# An antibody Fv against a DUF1858 protein

The target is a small DUF1858 domain-containing protein from Bacillota.

Target sequence: MKKITENTKIIEVLKMDPNTAEIFFEFGMHCIGCPHASGESLGQASRAHGVDTDLLIEKLNEYFSH

Starting Fv: VH: QVQLQESGPGLVKPSETLSLTCTVSGGSISSRRYDWGWIRQPPGKGLEWIGSINHSGITRYNPSLKSRVTISVDTSKNQFSLKMNSMTAADTAVYYCARIPLLRPSYKHGRGVFVIKYWGQGTLVTVSS VL: QSALTQPPSVSGAPGQRVAISCTGSSANIGLRVNVHWYQQLPRTAPKLLIYGTYNRPSGVPDRFSGSQSGTSASLVITGLQPEDEADYFCQSFDYGQNTRVFGTGTKVTVL

The predicted pose of the binder on its target:
Amino acid sequence: MKKITENTKIIEVLKMDPNTAEIFFEFGMHCIGCPHASGESLGQASRAHGVDTDLLIEKLNEYFSH
Amino acid sequence: QVQLQESGPGLVKPSETLSLTCTVSGGSISSRRYDWGWIRQPPGKGLEWIGSINHSGITRYNPSLKSRVTISVDTSKNQFSLKMNSMTAADTAVYYCARIPLLRPSYKHGRGVFVIKYWGQGTLVTVSS
Amino acid sequence: QSALTQPPSVSGAPGQRVAISCTGSSANIGLRVNVHWYQQLPRTAPKLLIYGTYNRPSGVPDRFSGSQSGTSASLVITGLQPEDEADYFCQSFDYGQNTRVFGTGTKVTVL
């Protein structure tokens, strides 16, 4: 399984599973469902929103592990 | 085991501000692995999400309530609080505090995120003159 | 829709099967967002019953099961027991409102 990193794009994560939008919401990343957010990396978006990037990545990798 | 207990007035006059506190025991409110939320239930009706706050003070609010709601944390008392302005009879409800896991603590499948296992007992708030 | 729609009540005799629908929209269940189910006994806080649409937490009997299709989800109780008399709520996430949404609630009555 491909590991999610700060360089992974938000749109790639959303395409993997639409339930990840709730993860972005809970971490405070608004407009994740907007067309305007599709090209950003996790690192770029999380720093712009003041989000704990390491925790977000840990959560996304946990979500896809199985 | 974590426990949550709501406290605050059971009666609020119309137009006044509700102030509730949730005391957390058996776990730390400062944990980066949990958010802390408020949910309400009008008598005989369904549940309504109010909002939540994380360890860094970032809040999320239900858009329909956002203009009237403030959630805050007091780490020194291991407590978080709800303030809701401009109360009306429609705001009469049982108010619950809750712990929201950000990471999977006890579920075998990775799909248990954002489910609420730990709730307070609930406190009835009546809005009446 | 800002809330998920459930029938107000369903009933069944002990041993029977009941099903509770949870109808959403293209902004939530129709996007394949998971559905969680809570059981609420009288005068108590809700208790998690089903998470991620299909999964039972430890301690929940296998007579409870969940599914989703299209814009709706379903909770099924087989072998209905007197202790199943409670209120049941579904919950999902709504992209349009960008918030968690609960169902309107269903009272199950055991005859």
């Amino acid at each position: 399984m491909k590991k999610i990193t700060e360089n992974t794009k938000i749109i790639e994560v959303l395409k993997m599973d639409p339930n990840t939008a709730e993860i972005f919401f809970e971490f405070g990343m608004h407009c994740i469902g907007c067309p305007h957010a599709s090209g950003e990396s996790l690192g770029q978006a999380s720093r712009a929103h003041g989000v704990d990037t390491d925790l977000l990545i840990e959560k996304l990798n946990e979500y896809f592990s199985h | 085991q974590v426990q949550l207990q709501e406290s605050g007035p059971g009666l609020v006059k119309p137009s006044e501000t509700l102030s509730l506190t949730c005391t957390v025991s058996g776990g730390s409110i400062s944990s980066r692995r949990y958010d802390w939320g408020w949910i309400r239930q009008p008598p005989g009706k369904g549940l309504e999400w109010i909002g939540s706050i994380n360890h860094s003070g970032i809040t999320r609010y239900n858009p329909s309530l956002k203009s009237r709601v403030t959630i805050s944390v007091d780490t020194s008392k291991n407590q978080f609080s709800l303030k809701m302005n401009s109360m009306t009879a429609a705001d009469t409800a049982v108010y619950y505090c809750a712990r929201i896991p950000l990471l999977r603590p006890s579920y075998k499948h990775g799909r248990g995120v954002f489910v609420i296992k730990y709730w307070g007992q609930g406190t009835l708030v009546t809005v009446s003159s | 829709q800002s809330a998920l729609t459930q029938p107000p009540s369903v009933s069944g005799a002990p041993g029977q099967r009941v099903a509770i629908s949870c109808t959403g929209s293209s902004a939530n269940i129709g996007l394949r967002v998971n559905v969680h189910w809570y059981q609420q006994l009288p005068r108590t806080a809700p208790k998690l019953l089903i998470y991620g649409t299909y999964n039972r937490p430890s301690g929940v009997p296998d007579r409870f099961s969940g599914s989703q299709s299209g814009t709706s989800a379903s909770l099924v109780i087989t072998g209905l027991q007197p202790e199943d008399e409670a209120d049941y709520f579904c919950q999902s996430f709504d992209y349009g409102q960008n918030t968690r949404v609960f169902g309107t609630g269903t009272k199950v009555t055991v005859l």

The site is mostly helical, with one stretch around Asn19 to Glu26 and another around Leu55 to Tyr63. Antibody residues are marked VH or VL and numbered sequentially along each chain; unmarked residues are the target's. All structures and binding changes here are computed, and none has been checked by measurement.

Each mutant is built on and compared with the reference, the best design so far.

## VL valine 33 to leucine

This mutant ranks higher and becomes the reference. In CDR-L1, valine only grazes Asn19, while leucine packs against both Pro18 and Asn19. Its extra reach probably explains the gain.

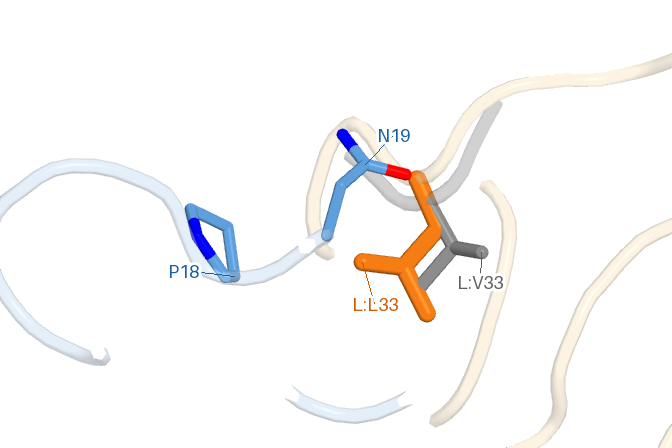
VL valine 33 to leucine beside Pro18 and Asn19, with the old side chain gray, the new one orange and the target blue. These views use one predicted model apiece and draw its polar contacts as dashes; the description keeps to bonds found in a majority of the models.

## VL arginine 32 to glycine

Predicted affinity is essentially unchanged, so arginine stays. This position hydrogen-bonds to Asn19 through its backbone, which glycine does equally well.

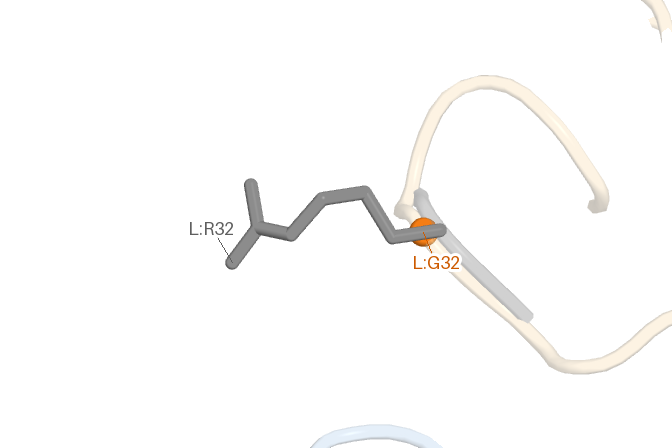
VL arginine 32 to glycine, with no target residue near enough to draw.

## VH arginine 60 to asparagine

The modelled interaction gets weaker. The shorter CDR-H2 side chain keeps Phe25 and Glu26 but loses Gly28. The pose also shifts, with VH Arg32 changing salt-bridge partners from Asp52 to Glu58, so the cost is hard to localize.

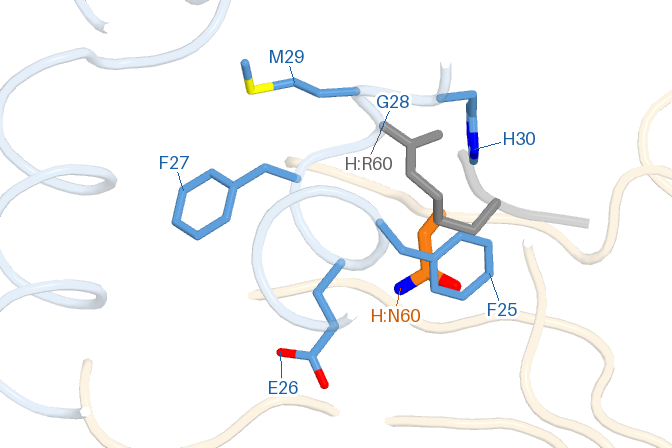
VH arginine 60 to asparagine near Phe25, Glu26 and Gly28.

## VH glycine 110 to proline

The mutant ranks lower. Glycine lightly brushes Glu62 and Tyr63. Proline gains a backbone hydrogen bond to Ser65, but VH Leu102 loses its bond to Lys59 and VH Leu103 leaves Leu55. The rigid ring may constrain CDR-H3 unfavorably.

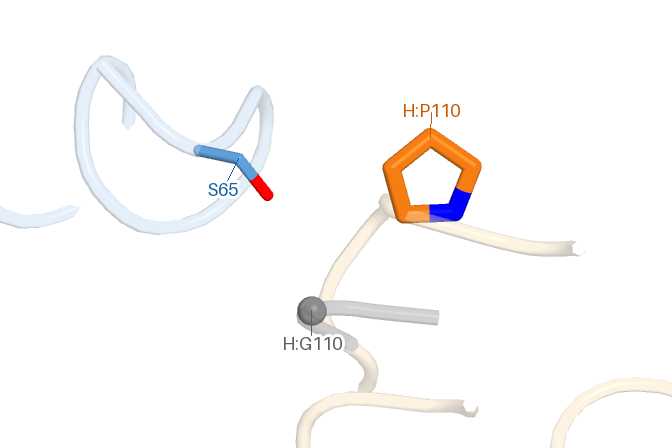
VH glycine 110 to proline near Ser65, with the old binder laid onto the new pose.

## VH leucine 102 to phenylalanine, VL asparagine 98 to serine

The pair ranks about level and is not kept. VH Phe102 reproduces leucine's packing on Glu26 and Phe27 and its backbone bond to Lys59. VL Ser98 rests on Phe25, which asparagine hardly reaches.

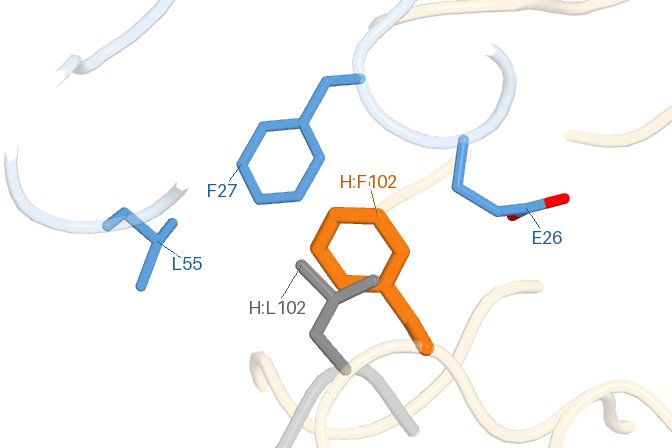
VH leucine 102 to phenylalanine near Glu26, Phe27 and Leu55.

## VL phenylalanine 93 to histidine

Predicted affinity is far lower. This CDR-L3 phenylalanine lies against Ala21, Glu22 and Phe25; histidine loses Ala21, and VH Val113 loses its packing on Ile23 and Lys59. A smaller, polar ring probably suits this largely nonpolar patch poorly.

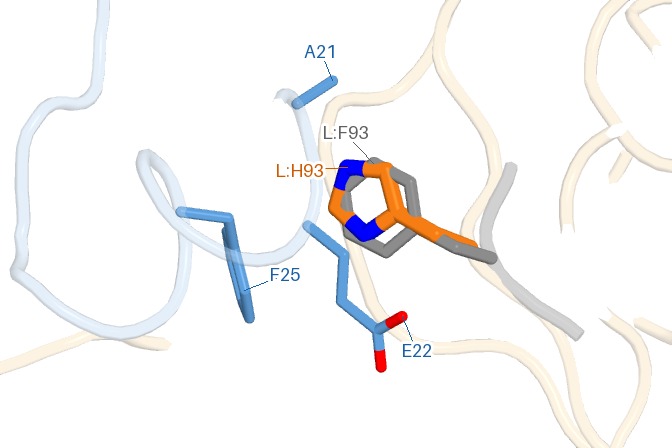
VL phenylalanine 93 to histidine beside Ala21, Glu22 and Phe25.

## VH phenylalanine 114 to isoleucine

The modelled interaction gets stronger, and this becomes the reference. Both CDR-H3 side chains pack on Glu22, Ile23 and Glu26, but the surroundings rearrange: VH His55 reaches Leu55, VH Ile58 reaches Phe27 and VH Leu102 reaches Glu62, while some older contacts go. The smaller hydrophobe may let the loops settle better.

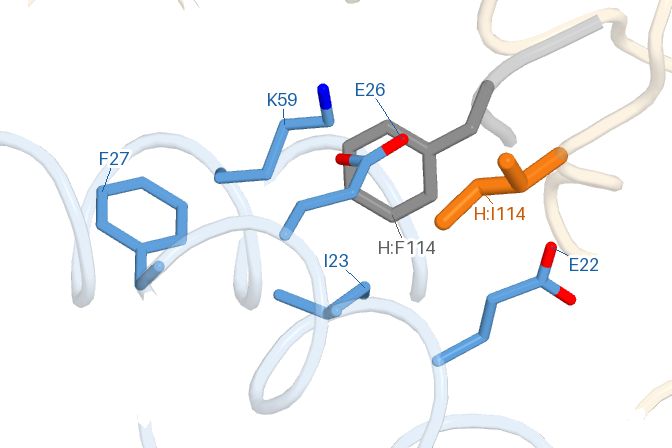
VH phenylalanine 114 to isoleucine among Glu22, Ile23 and Glu26.

## VL phenylalanine 93 to histidine, with VH Ile114 present

On this background the swap ranks lower. Histidine retains all of phenylalanine's partners, including Ala21, yet the new packing by VH His55, VH Ile58 and VH Leu102 disappears. Both results suggest a preference for the nonpolar ring.

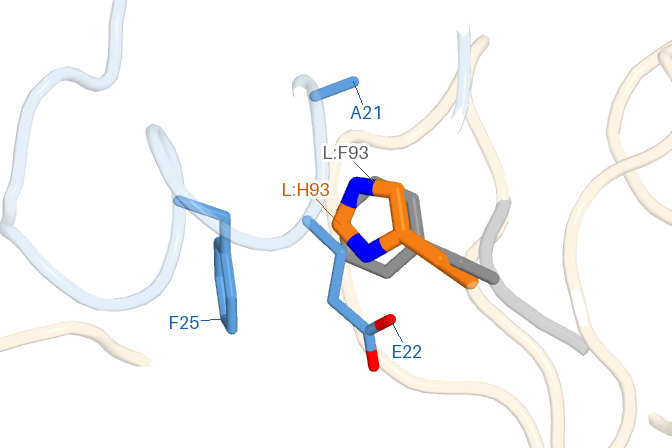
VL phenylalanine 93 to histidine against Ala21, Glu22 and Phe25.

## VH leucine 102 to glutamate

Predicted affinity is lower. Leucine packs on Glu62 and Tyr63, whereas glutamate finds no stable partner, and VH Arg104 loses its bond to the Glu62 backbone. Lost packing and repulsion from Glu62 are both plausible causes.

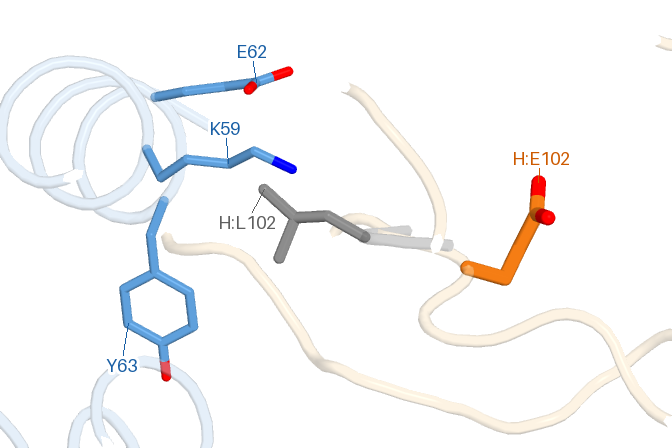
VH leucine 102 to glutamate near Lys59, Glu62 and Tyr63.

## VH glycine 112 to tyrosine

The ranking holds steady, and glycine stays. Tyrosine packs on Tyr63 in place of glycine's backbone-to-backbone hydrogen bond, and VH Arg104 again lets go of Glu62. Gains and losses seem to cancel.

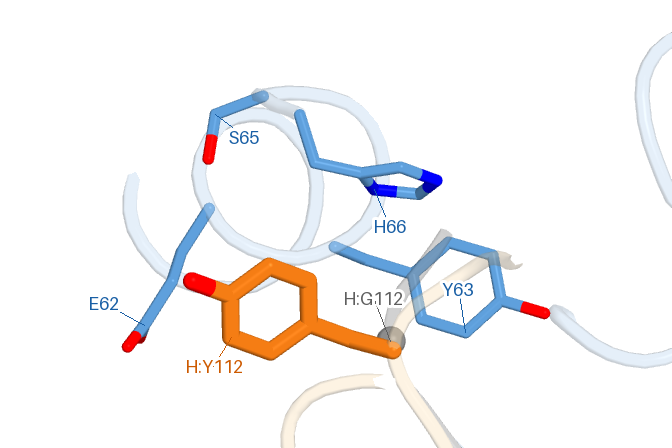
VH glycine 112 to tyrosine near Glu62, Tyr63 and His66.

## VH arginine 33 to histidine

The modelled interaction is about as strong, and the reference stands. Histidine gives up the CDR-H1 salt bridge to Glu62, only skimming that residue and Lys59. The bridge apparently contributes little.

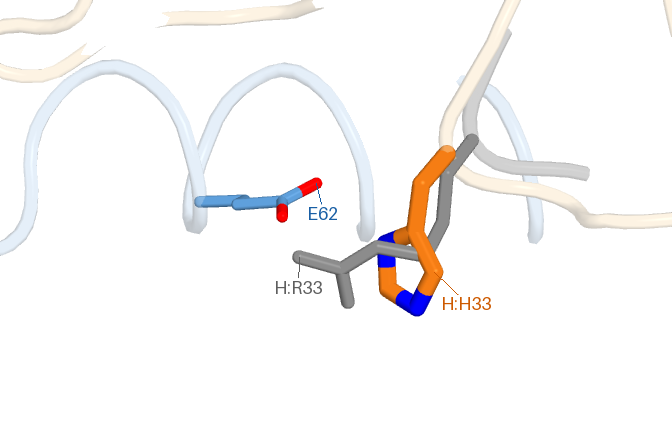
VH arginine 33 to histidine beside Glu62.

## VH isoleucine 58 to arginine, VL arginine 32 to glutamine

Together these leave predicted affinity about the same and are set aside. VH Arg58 exchanges packing on Phe27 for a hydrogen bond to the His49 backbone. VL Gln32 preserves the backbone bond to Asn19, as glycine did.

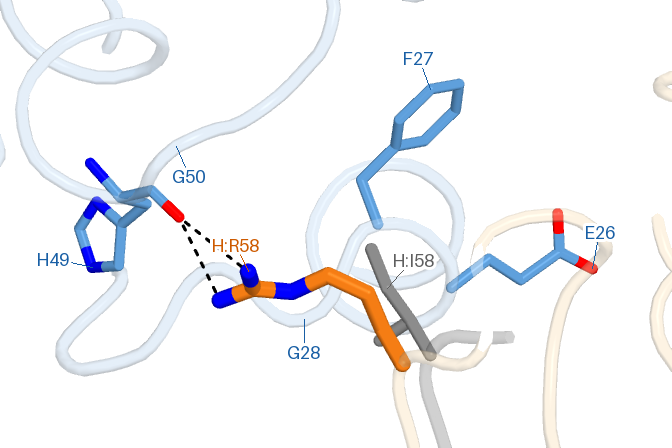
VH isoleucine 58 to arginine near Phe27 and His49.

## VH arginine 60 to asparagine, VL asparagine 98 to glutamine

This mutant ranks higher, and both swaps enter the reference. VH Asn60 still packs on Phe25 and Glu26 but loses Gly28 and arginine's hydrogen bonds to the target backbone. Framework VH Trp49 gains Phe25, while VL Gln98 touches His30 as asparagine did.

The contacts offer no clear explanation. VH Asn60 alone ranked lower earlier, but VH Ile114 has arrived since, so neither swap can take the credit.

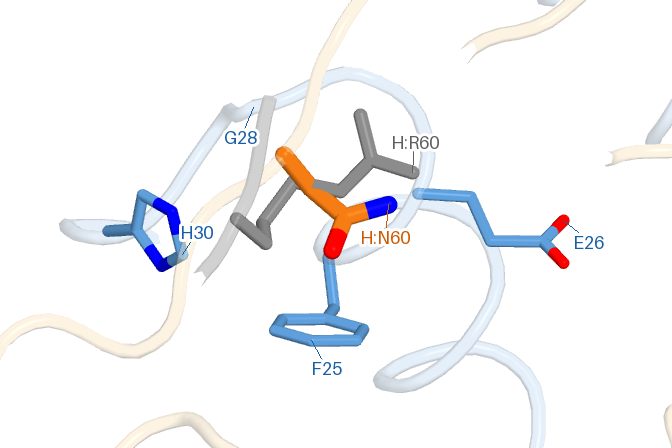
VH arginine 60 to asparagine near Phe25, Glu26, Gly28 and His30.

## VH leucine 102 to serine, VL glutamine 98 to methionine

The modelled interaction weakens. VH Ser102 trades packing on Glu62 and Tyr63 for a backbone bond to Lys59, while VL Met98 keeps His30 and adds Ile32. Losing the VH hydrophobe would fit the glutamate result, though either swap could be responsible.

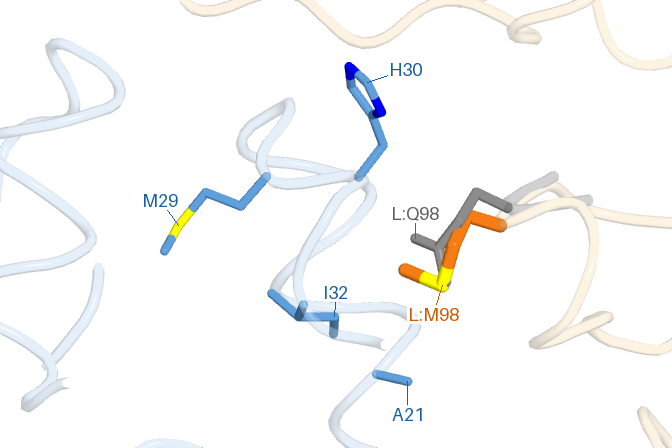
VL glutamine 98 to methionine near His30 and Ile32.

## VH arginine 111 to lysine

Predicted affinity hardly moves, so arginine remains. Lysine keeps the Asp17 salt bridge and the packing on Asp17, Tyr63 and Phe64. The lost hydrogen bond to the Met16 backbone seems dispensable.

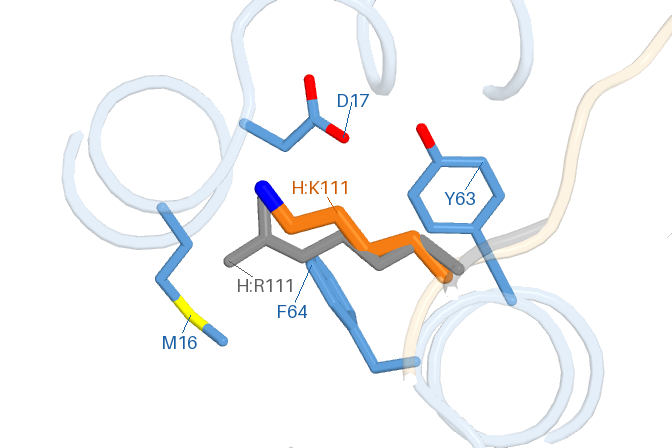
VH arginine 111 to lysine among Met16, Asp17, Tyr63 and Phe64.

## VH glycine 112 to phenylalanine

This ranks alongside the reference and is not adopted. The ring packs on Tyr63 and His66, but the backbone bond to Tyr63 goes, as do bonds from VH Arg104 and VH Arg111. As with tyrosine, packing appears merely to replace hydrogen bonding.

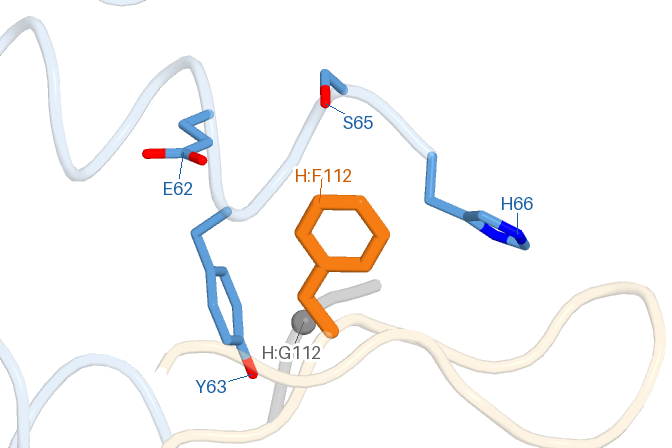
VH glycine 112 to phenylalanine beside Tyr63 and His66.

## VH glycine 110 to tyrosine, VL arginine 100 to aspartate

The mutant ranks far lower, and its pose is too uncertain to read contacts from. In the reference, VH Gly110 bonds to Ser65 through its backbone, and VL Arg100 packs on Phe25 and forms salt bridges with Glu22 and Glu26. Aspartate would plausibly repel both acids, but the bulky tyrosine may also contribute.

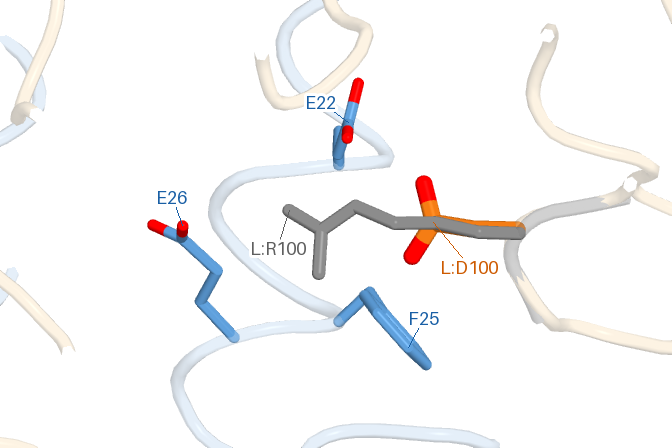
VL arginine 100 to aspartate near Glu22, Phe25 and Glu26, with the mutant laid onto the earlier pose.

## VH arginine 111 to phenylalanine

Predicted affinity is similar, and the reference is retained. Phenylalanine loses the Asp17 salt bridge and the Met16 bond but still packs on Asp17, Tyr63 and Phe64. Together with lysine, it suggests that covering this surface matters more than charge.

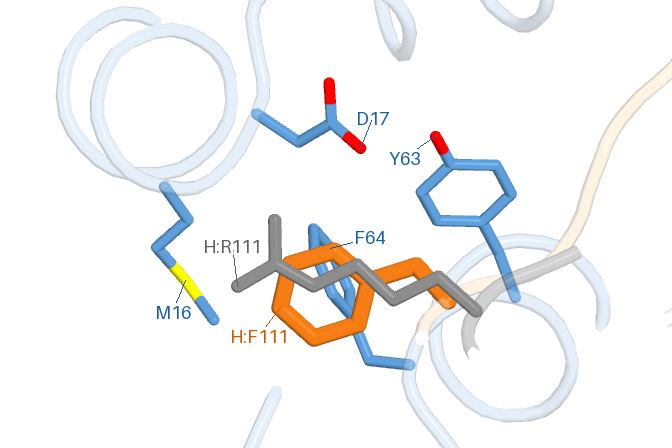
VH arginine 111 to phenylalanine among Asp17, Tyr63 and Phe64.

## The final design

The best design carries VL valine 33 to leucine, VH phenylalanine 114 to isoleucine, VH arginine 60 to asparagine and VL asparagine 98 to glutamine. It ranks far higher than the start, with a confidently predicted interface.

Final Fv: VH: QVQLQESGPGLVKPSETLSLTCTVSGGSISSRRYDWGWIRQPPGKGLEWIGSINHSGITNYNPSLKSRVTISVDTSKNQFSLKMNSMTAADTAVYYCARIPLLRPSYKHGRGVIVIKYWGQGTLVTVSS VL: QSALTQPPSVSGAPGQRVAISCTGSSANIGLRLNVHWYQQLPRTAPKLLIYGTYNRPSGVPDRFSGSQSGTSASLVITGLQPEDEADYFCQSFDYGQQTRVFGTGTKVTVL

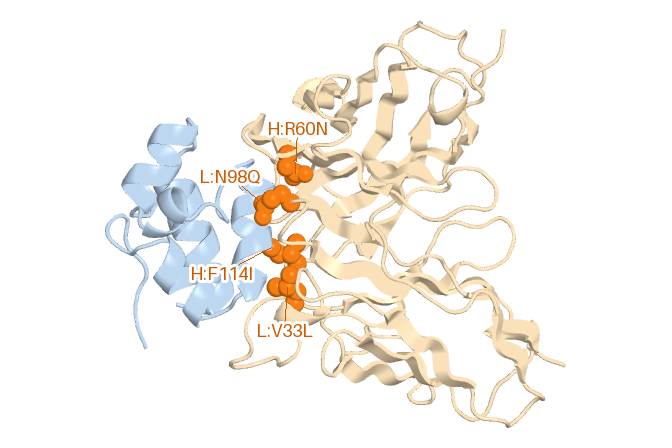
The final complex, with the target pale blue, the binder pale orange and the changed side chains as orange spheres.

## What this target wants

The predictions favor well-fitted nonpolar side chains: leucine at VL 33 against Pro18 and Asn19, phenylalanine at VL 93 against Ala21 and Phe25, isoleucine at VH 114 against Ile23, and a hydrophobe at VH 102 near Tyr63. They support keeping VL Arg100 opposite Glu22 and Glu26, although it was never changed alone. VH Asn60 and VL Gln98 are favored only as a pair in this background.

VL 32 and VH 33, 111 and 112 tolerate the substitutions tried, without predicted gain. The models argue against histidine at VL 93, glutamate at VH 102 and proline at VH 110, and, less directly, against an acid at VL 100.